A Nanobody on an HD Domain: Reading an Interface One Mutation at a Time

The target is an HD domain-containing protein from Methanobrevibacter sp., possibly one domain of a longer chain. The binder is a nanobody. Every structure and every outcome here is computed, not measured, and the predicted effects on binding may be wrong.

Target sequence: MNSVKIFNYVVNRYPKDIKTHAVRVADMCIKYGFDYMTVGLLHDIIEDTDTTLDELPEDIRIDIATLTRRSDETYFEYINRIKNNGSKRAITVKLCDINNHLNQKDTLKDSLKKRYLKAQGILNERTDINI

Starting binder sequence: QVQLVESGGGLVQAGGSLRLSCAASGFTVSNARMGWYRQAPGKEREFVAAIRLRTGYAYYADSVKGRFTISRDNAKNTVYLQMNSLKPEDTAVYYCAVRLFTVSPKGLGVFYWGQGTQVTVSS

Backbone model:
């Protein structure tokens, strides 16, 4: 999928505030490659829009599904599922997402900061990831 | 079994207000997206507003921003749509919907729909 098609997904689907977060995560992911940037940009597309999984480019569908928290999961159940079952790309994108939240410390409640630091620790247990 | 029960529709003059309610049951409220869609006669169903149940983050169609407010009451498992400054073009059947994120990657993001409630705005 080319960059014009990805841009149209972001412009046409995301609410403005969600788009800002998505772009920041994509920016953190671009150093790992265009496909990492694409997954970073679209990681919330299922949760925050009406987009269905089959509308997405085939090569990212599994990672987007992995990154989408299930309705019956606690946050740490979700993080552990990503650690145990996620691809290298999905785990990397989730770490970028967590780091983006941690970088916004002026608006971040202490309880959320503790949650993100714990999640980061769990994901860093994945030994096949060179980050 | 997911159930969504809408209430609060009716007939109102232009400039008036209505408050729609959607009581939900049959799922654990943690990470779901609930909202309102509407369908006018001869038109396709369109998005109106949604709220993330976990965070309270609200989303609005451009046509209703500033006039409609979506909110949630997690204790009652209910979402509300406060509709102010109503216009004849807001006339539609309003459907409550919930999107649940199930385990299957091929079925992720399943929608469940209410029966709808009629809103009629007279000029």
């Amino acid at each position: 999928m080319n960059s014009v098609k990805i841009f149209n997904y972001v412009v046409n689907r995301y609410p403005k505030d969600i788009k800002t977060h998505a772009v920041r995560v994509a920016d953190m992911c671009i150093k790992y490659g265009f496909d990492y940037m694409t997954v970073g940009l679209l990681h919330d597309i299922i949760e925050d829009t009406d987009t269905t999984l089959d509308e997405l480019p085939e090569d990212i569908r599994i990672d987007i599904a992995t990154l989408t928290r299930r309705s019956d999961e606690t946050y740490f159940e979700y993080i552990n599922r990503i650690k145990n079952n996620g691809s290298k790309r999905a785990i990397t994108v989730k770490l970028c997402d967590i780091n983006n939240h941690l970088n916004q410390k002026d608006t971040l409640k202490d309880s959320l900061k503790k949650r993100y630091l714990k999640a980061q620790g769990i994901l860093n247990e994945r030994t096949d990831i060179n980050i | 079994q997911v159930q969504l029960v809408e209430s609060g529709g009716g007939l109102v003059q232009a400039g008036g207000s209505l408050r729609l309610s959607c009581a939900a049951s049959g799922f654990t409220v943690s990470n779901a997206r609930m909202g309102w869609y509407r369908q006018a006669p001869g038109k396709e169903r369109e998005f109106v507003a949604a709220i993330r149940l976990r965070t309270g983050y609200a989303y609005y169609a451009d046509s209703v921003k500033g006039r409609f407010t979506i909110s949630r009451d997690n204790a009652k498992n209910t979402v509300y749509l406060q509709m102010n400054s109503l216009k004849p073009e807001d006339t539609a059947v309003y459907y409550c919907a919930v999107r649940l994120f199930t385990v299957s990657p091929k079925g992720l993001g399943v929608f469940y729909w209410g029966q709808g409630t009629q809103v009629t705005v007279s000029s």

Residues are numbered sequentially along each chain. In the starting model, all three CDRs of the binder touch the target. The target surface has two contrasting parts: an acidic stretch, E47, D48 and D50, and a loop with basic R69 and R70 beside S71.

The binder's CDR1 and CDR2 largely face the acids. R33 forms a salt bridge with target D50 and packs on T49, while R52 pairs with E47 and D48. Y57 hydrogen-bonds to D17 and packs on I18; Y59 hydrogen-bonds to D48 and packs on P15, I18 and D48. Framework Y37 also reaches D50. R54 sits close to target R69 and R115, where like charges meet.

In CDR3, the side chain of R99 hydrogen-bonds to the target backbone at I46, T49 and T51. F101 packs on I46, E47 and R70, while its backbone bonds to S71. L108 packs on I46, A65, T68 and R70, and F111 packs on D50. This design is the first template. Each candidate below alters the current template, which changes only when a candidate replaces it.

1. The first candidate carries two mutations, R52->N in CDR2 and V103->G in CDR3. The modelled interface deteriorates badly, and the template stays. In the template, R52 pairs with target E47 and D48, while V103 only grazes R70. The candidate gives no reliable pose, so the new contacts cannot be read. Asparagine removes a positive charge facing two acids, which may contribute, but the pair does not show which mutation matters.

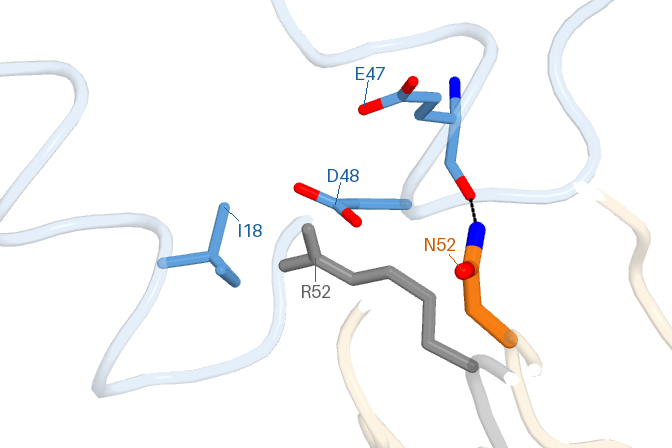
Close-up of R52->N near target residues I18, E47 and D48, with the old side chain gray, the new one orange and the target blue. Each close-up shows one of several predicted models, with close polar atoms joined by dashes; the discussion ignores those that don't recur across predictions.

2. Next come V29->A in CDR1 and, again, R52->N in CDR2. This candidate is far superior by the score and becomes the new template. V29 had no steady contact; A29 now packs on target S71. N52 gives up the salt bridges of R52 but hydrogen-bonds to E47. Nearby, S30 and N31 gain bonds to the S71 and E73 region. A plausible reading is that polar asparagine can still serve acidic E47 without a full charge. The credit belongs to the pair, since neither mutation is tested alone.

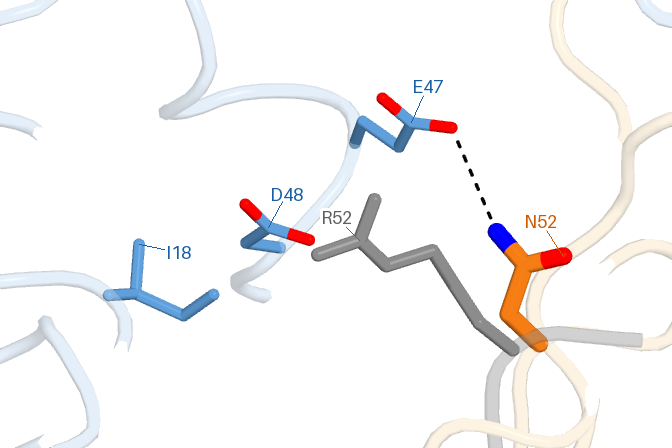
Close-up of R52->N near target residues I18, E47 and D48.

3. In CDR3, F111->Y adds a hydroxyl to an aromatic ring. The score is essentially unchanged, so the template is kept. F111 packs on target D50, whereas Y111 hydrogen-bonds to it. L108 also gains packing on I46, but N31 loses a backbone-to-backbone bond with S71. Perhaps these small gains and losses cancel, with either aromatic residue acceptable beside D50.

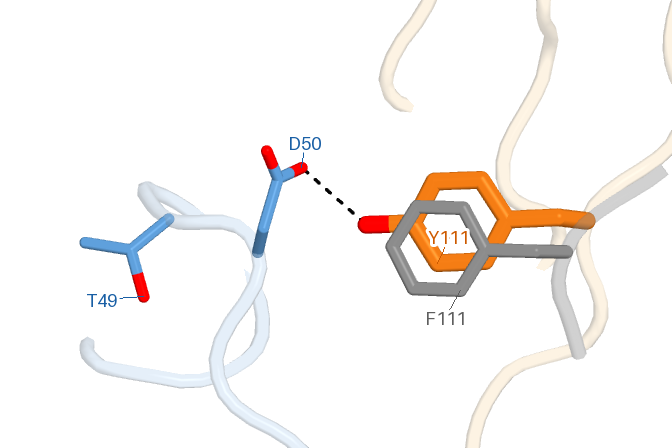
Close-up of F111->Y near target residues T49 and D50.

4. The CDR1 mutation R33->K swaps one positive side chain for another. It is predicted to destabilize the complex strongly, and the template stands. R33 forms a salt bridge with target D50, packs on T49 and hydrogen-bonds to the backbone of D48. With K33, the model finds no dependable pose. Lysine keeps the charge but has fewer hydrogen-bonding groups than arginine, so charge alone is probably not enough here.

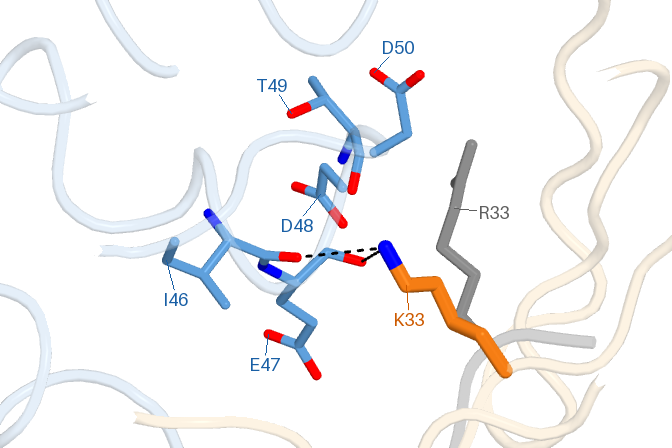
Close-up of R33->K near target residues I46, E47, D48, T49 and D50.

5. Now CDR2 changes, with Y57->R. The candidate is far inferior by the score and is not carried forward. Y57 hydrogen-bonds to target D17 and packs on I18. R57 still packs on I18 and even forms a salt bridge with D17, so the local contacts look respectable. Elsewhere, S30 loses its bonds to S71 and E73. The missing aromatic ring may matter, but the contacts at this position do not explain so large a drop.

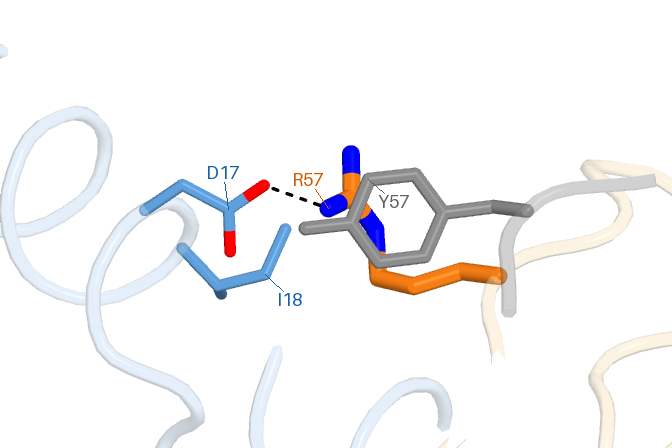
Close-up of Y57->R near target residues D17 and I18.

6. F101->S replaces a large aromatic residue in CDR3 with a small polar one. This candidate is predicted to bind much more weakly, leaving the template in place. F101 packs on target I46, E47, T68 and R70, and its backbone bonds to S71. No trustworthy pose remains for S101. Serine has a backbone too, so the likelier loss is the broad ring that covered those residues.

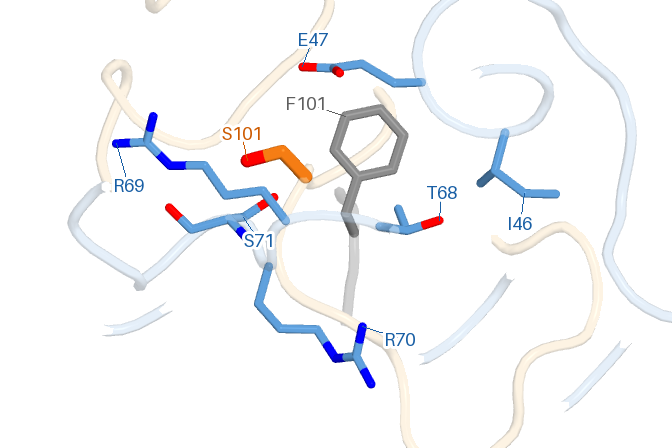
Close-up of F101->S, with the variant laid onto the earlier design's pose, near target residues I46, E47, T68, R69, R70 and S71.

7. Two neighbours in CDR3 change together: L100->V and F101->G. The modelled interface is severely weakened, and the template is retained. L100 makes only slight contact with target S71, while F101 supplies the packing on I46, E47, T68 and R70. Neither replacement has a confidently placed contact. Glycine has no side chain to fill the space left by the ring, a likely part of the problem, though L100->V could also contribute.

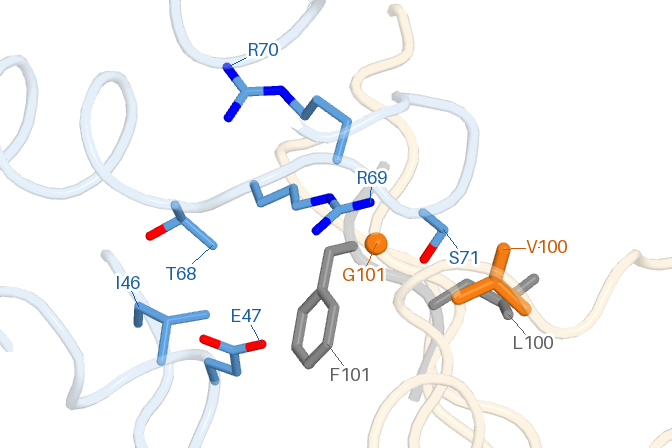
Close-up of F101->G and L100->V, with the variant laid onto the earlier design's pose, near target residues I46, E47, T68, R69, R70 and S71.

8. Position 33 in CDR1 returns with R33->F, an aromatic side chain in place of a charged one. By the score the candidate is much inferior, so the template does not change. The arginine's salt bridge with target D50 and its bond to the D48 backbone have no counterpart in a reliable model of F33. Phenylalanine is uncharged and cannot hydrogen-bond through its side chain, which suits this acidic stretch poorly.

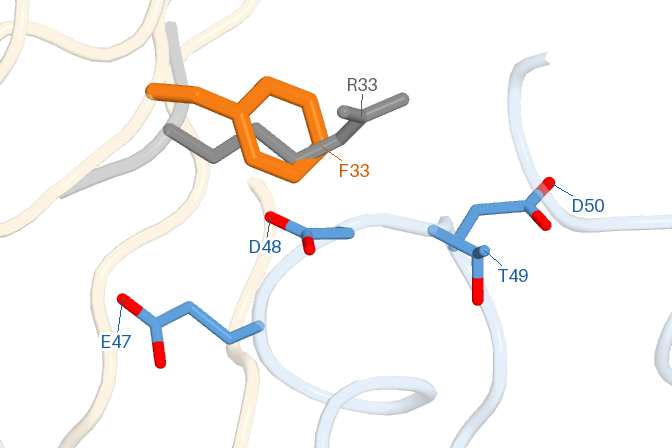
Close-up of R33->F near target residues E47, D48, T49 and D50.

9. L100->N, in CDR3, exchanges a greasy side chain for a polar one. The complex is predicted to be greatly destabilized, and the template remains. Yet N100 hydrogen-bonds to target S71, which L100 barely reached, and both Y57 and L108 gain packing. Against that, S30 loses bonds to S71 and E73, and N31 loses its bond to E47. Those losses may outweigh the new bond, but the contacts give no clear cause.

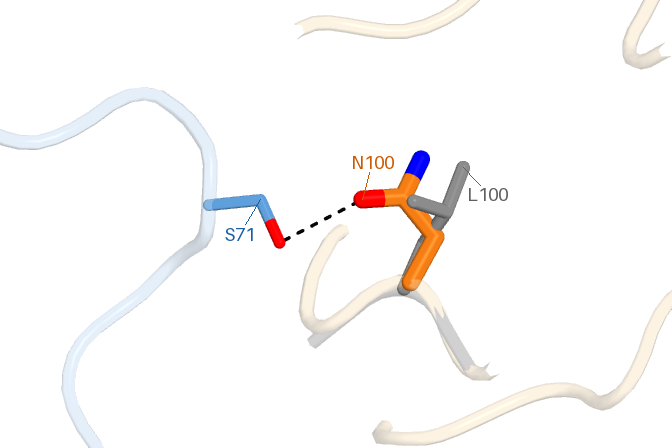
Close-up of L100->N near target residue S71.

10. This candidate pairs A29->V with N31->D, both in CDR1. It is predicted to bind far more weakly, and the template is kept. A29 packs on target S71. N31 hydrogen-bonds to E47 and to the backbone of R69, and its own backbone bonds to S71. The variant yields no pose firm enough to interpret. Aspartate would place a negative charge near acidic E47, a possible source of repulsion, but the two mutations cannot be separated.

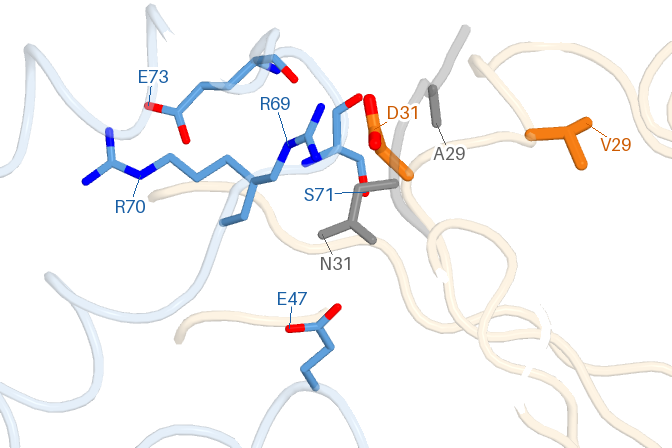
Close-up of N31->D and A29->V near target residues E47, R69, R70, S71 and E73.

11. R54->T removes a positive charge from CDR2. The modelled interface deteriorates sharply, and the template is unchanged. In the template, R54 forms a salt bridge with target E47 and packs on R69, despite the like charges there and at R115. The pose of T54 is too uncertain to read. Threonine would ease the repulsion but cannot pair with E47, so the salt bridge is probably worth more than its awkward surroundings cost.

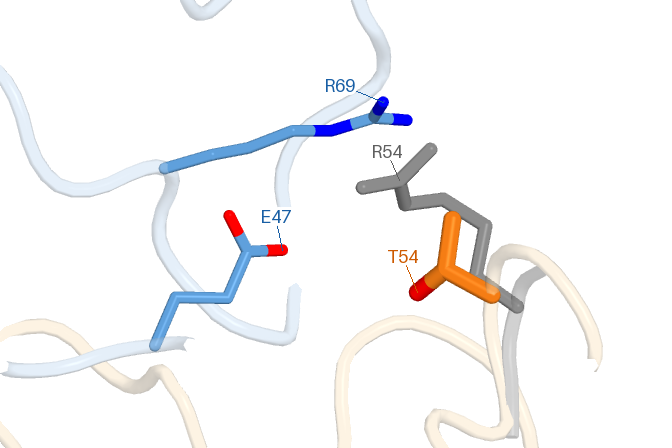
Close-up of R54->T, with the variant laid onto the earlier design's pose, near target residues E47 and R69.

12. In CDR3, T102->I trades a polar side chain for a larger hydrophobic one. The candidate is superior by the score, a clear gain, and becomes the new template. T102 had no steady contact, and I102 only brushes target S71. Y57 gains packing on D17, while N31 loses its backbone-to-backbone bond with S71. These modest changes do not really account for the improvement.

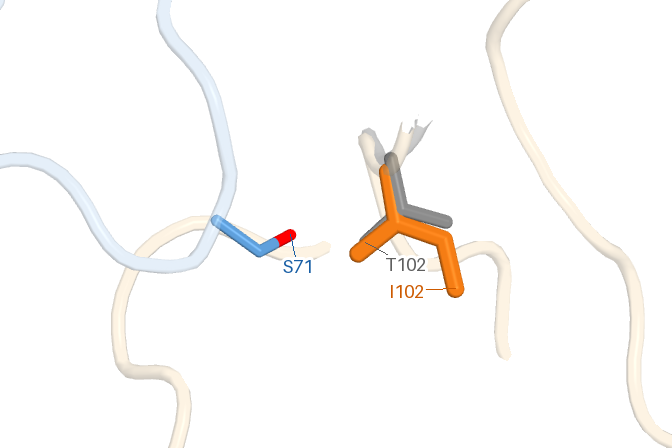
Close-up of T102->I near target residue S71.

13. L108->T puts a smaller, more polar side chain into CDR3. It is predicted to destabilize the complex markedly, so the template stays. L108 packs on target L53, A65, T68 and R70; T108 makes only a marginal contact with L53. Threonine probably has too little hydrophobic surface to fill this site.

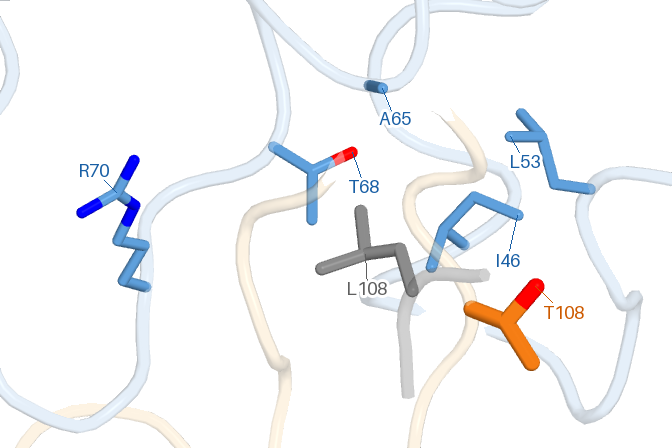
Close-up of L108->T near target residues I46, L53, A65, T68 and R70.

14. Y59->F, in CDR2, removes just a hydroxyl group. Even so, the candidate is predicted to bind far more weakly and is set aside. F59 still packs on target P15 and D48, but the hydrogen bond to D48 is gone. Other contacts fall away too: R33 loses its salt bridge with D50, Y37 its packing on D50, and N52 its bond to E47. The hydroxyl's polar link to D48 therefore seems important.

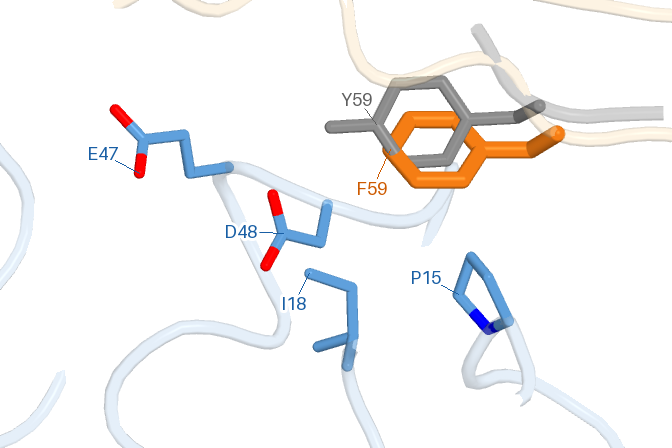
Close-up of Y59->F near target residues P15, I18, E47 and D48.

15. At position 57 in CDR2, the mutation is Y57->L. The modelled interface is much poorer, and the template holds. Y57 packs on target P15, D17 and I18 and hydrogen-bonds to D17; L57 keeps only the packing on I18. R33 picks up contacts with D48 and T49 but drops its salt bridge with D50, and Y37 loses D50 altogether. Leucine is hydrophobic but has neither ring nor hydroxyl, so it likely replaces only part of the tyrosine.

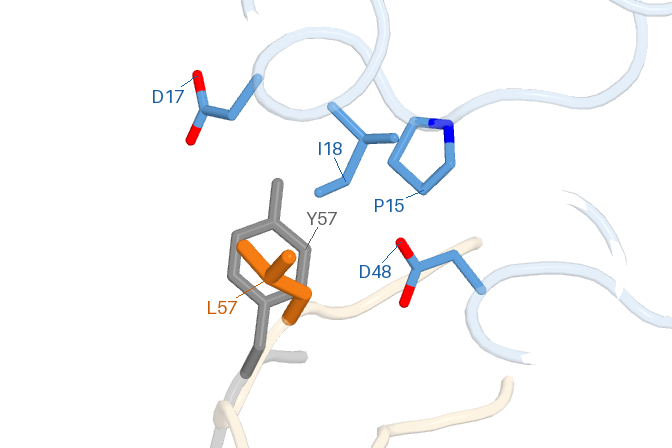
Close-up of Y57->L near target residues P15, D17, I18 and D48.

16. F101->P and F111->I together remove two aromatic rings from CDR3. By the score this candidate is far inferior, and the template survives. F101 packs on target I46, E47 and R70 and bonds to S71 through its backbone; F111 packs on D50. No convincing pose shows either replacement in contact. Loss of aromatic surface is a reasonable suspicion, but the result cannot be divided between the two positions.

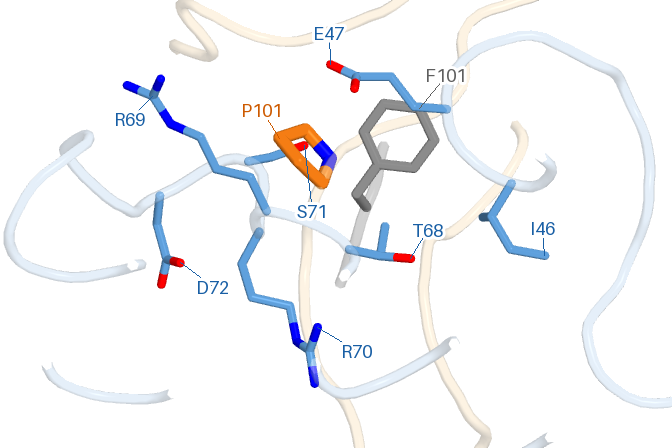
Close-up of F101->P, with the variant laid onto the earlier design's pose, near target residues I46, E47, T68, R69, R70, S71 and D72.

17. Y59->E introduces a negative charge in CDR2. The complex is predicted to be strongly destabilized, and the template is not replaced. Y59 packs on target P15 and hydrogen-bonds to D48. E59 instead forms a salt bridge with R13, packs on T49 and bonds to the backbone of D50. Meanwhile, R99 loses its bonds to the backbone of I46 and T49. An added acid beside D48 and D50 probably invites repulsion that the new salt bridge does not offset.

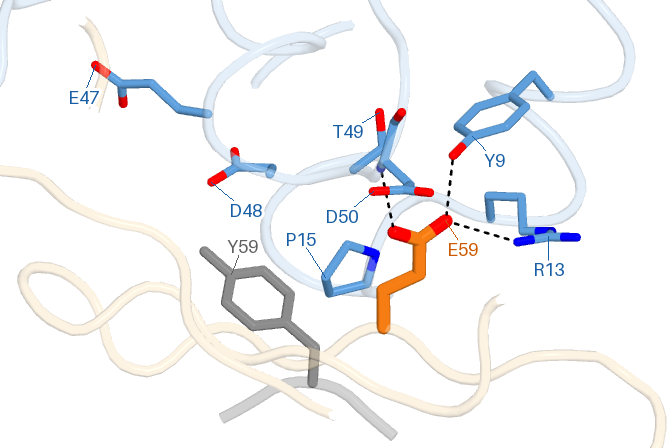
Close-up of Y59->E near target residues Y9, R13, P15, E47, D48, T49 and D50.

18. R99->W and L100->N change adjacent CDR3 residues. The candidate is predicted to bind more weakly, and the template is kept. R99 hydrogen-bonds to the target backbone at I46, T49 and T51. W99 packs on I30 and F34 instead, N100 has no steady contact, and the binder adopts a different pose. Tryptophan's large hydrophobic ring may favor that greasier site, though the paired mutations leave the cause open.

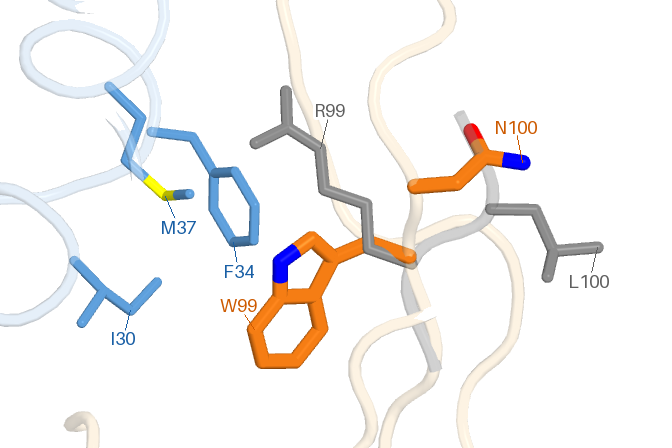
Close-up of R99->W and L100->N, with the old binder laid onto the new pose, near target residues I30, F34 and M37.

The overall best design is the template from candidate 12, carrying V29->A, R52->N and T102->I. It is far superior to the starting design by the score, and its predicted pose is confident.

Final binder sequence: QVQLVESGGGLVQAGGSLRLSCAASGFTASNARMGWYRQAPGKEREFVAAINLRTGYAYYADSVKGRFTISRDNAKNTVYLQMNSLKPEDTAVYYCAVRLFIVSPKGLGVFYWGQGTQVTVSS

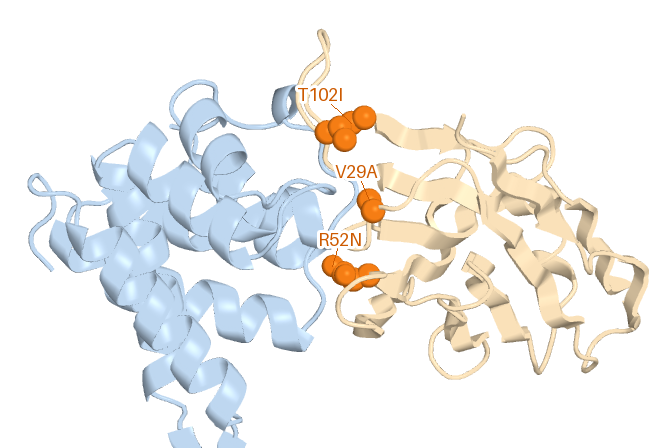
The whole final complex, with the target pale blue, the binder pale orange and the side chains that differ from the start shown as orange spheres.

What does this target want from a binder? For the acidic stretch, the predictions favor arginine at 33, where neither lysine nor phenylalanine substitutes well, and arginine at 54, where threonine fares badly. Asparagine at 52 works alongside alanine at 29, but their separate contributions are unknown. Tyrosine is favored at 57 and 59. At 57, neither a charged nor a greasy replacement suffices; at 59, both losing the hydroxyl and adding an acid are costly.

In CDR3, the predictions favor a large aromatic residue at 101, facing I46, E47 and R70, and a hydrophobic one at 108. Serine alone fails at 101, and glycine and proline fail there in combinations. Position 111 accepts phenylalanine or tyrosine beside D50. Isoleucine at 102 helps, for reasons the contacts leave unclear. Leucine is the safer choice at 100, since asparagine is costly there even while bonding to S71. R99 appears useful for its bonds to the target backbone, but it was changed only together with L100.

The main things to avoid are a new negative charge at 59, small or polar replacements at 101 and 108, and the assumption that one new bond guarantees a better interface. Doubt remains over V103->G and N31->D, each seen only in a failing pair.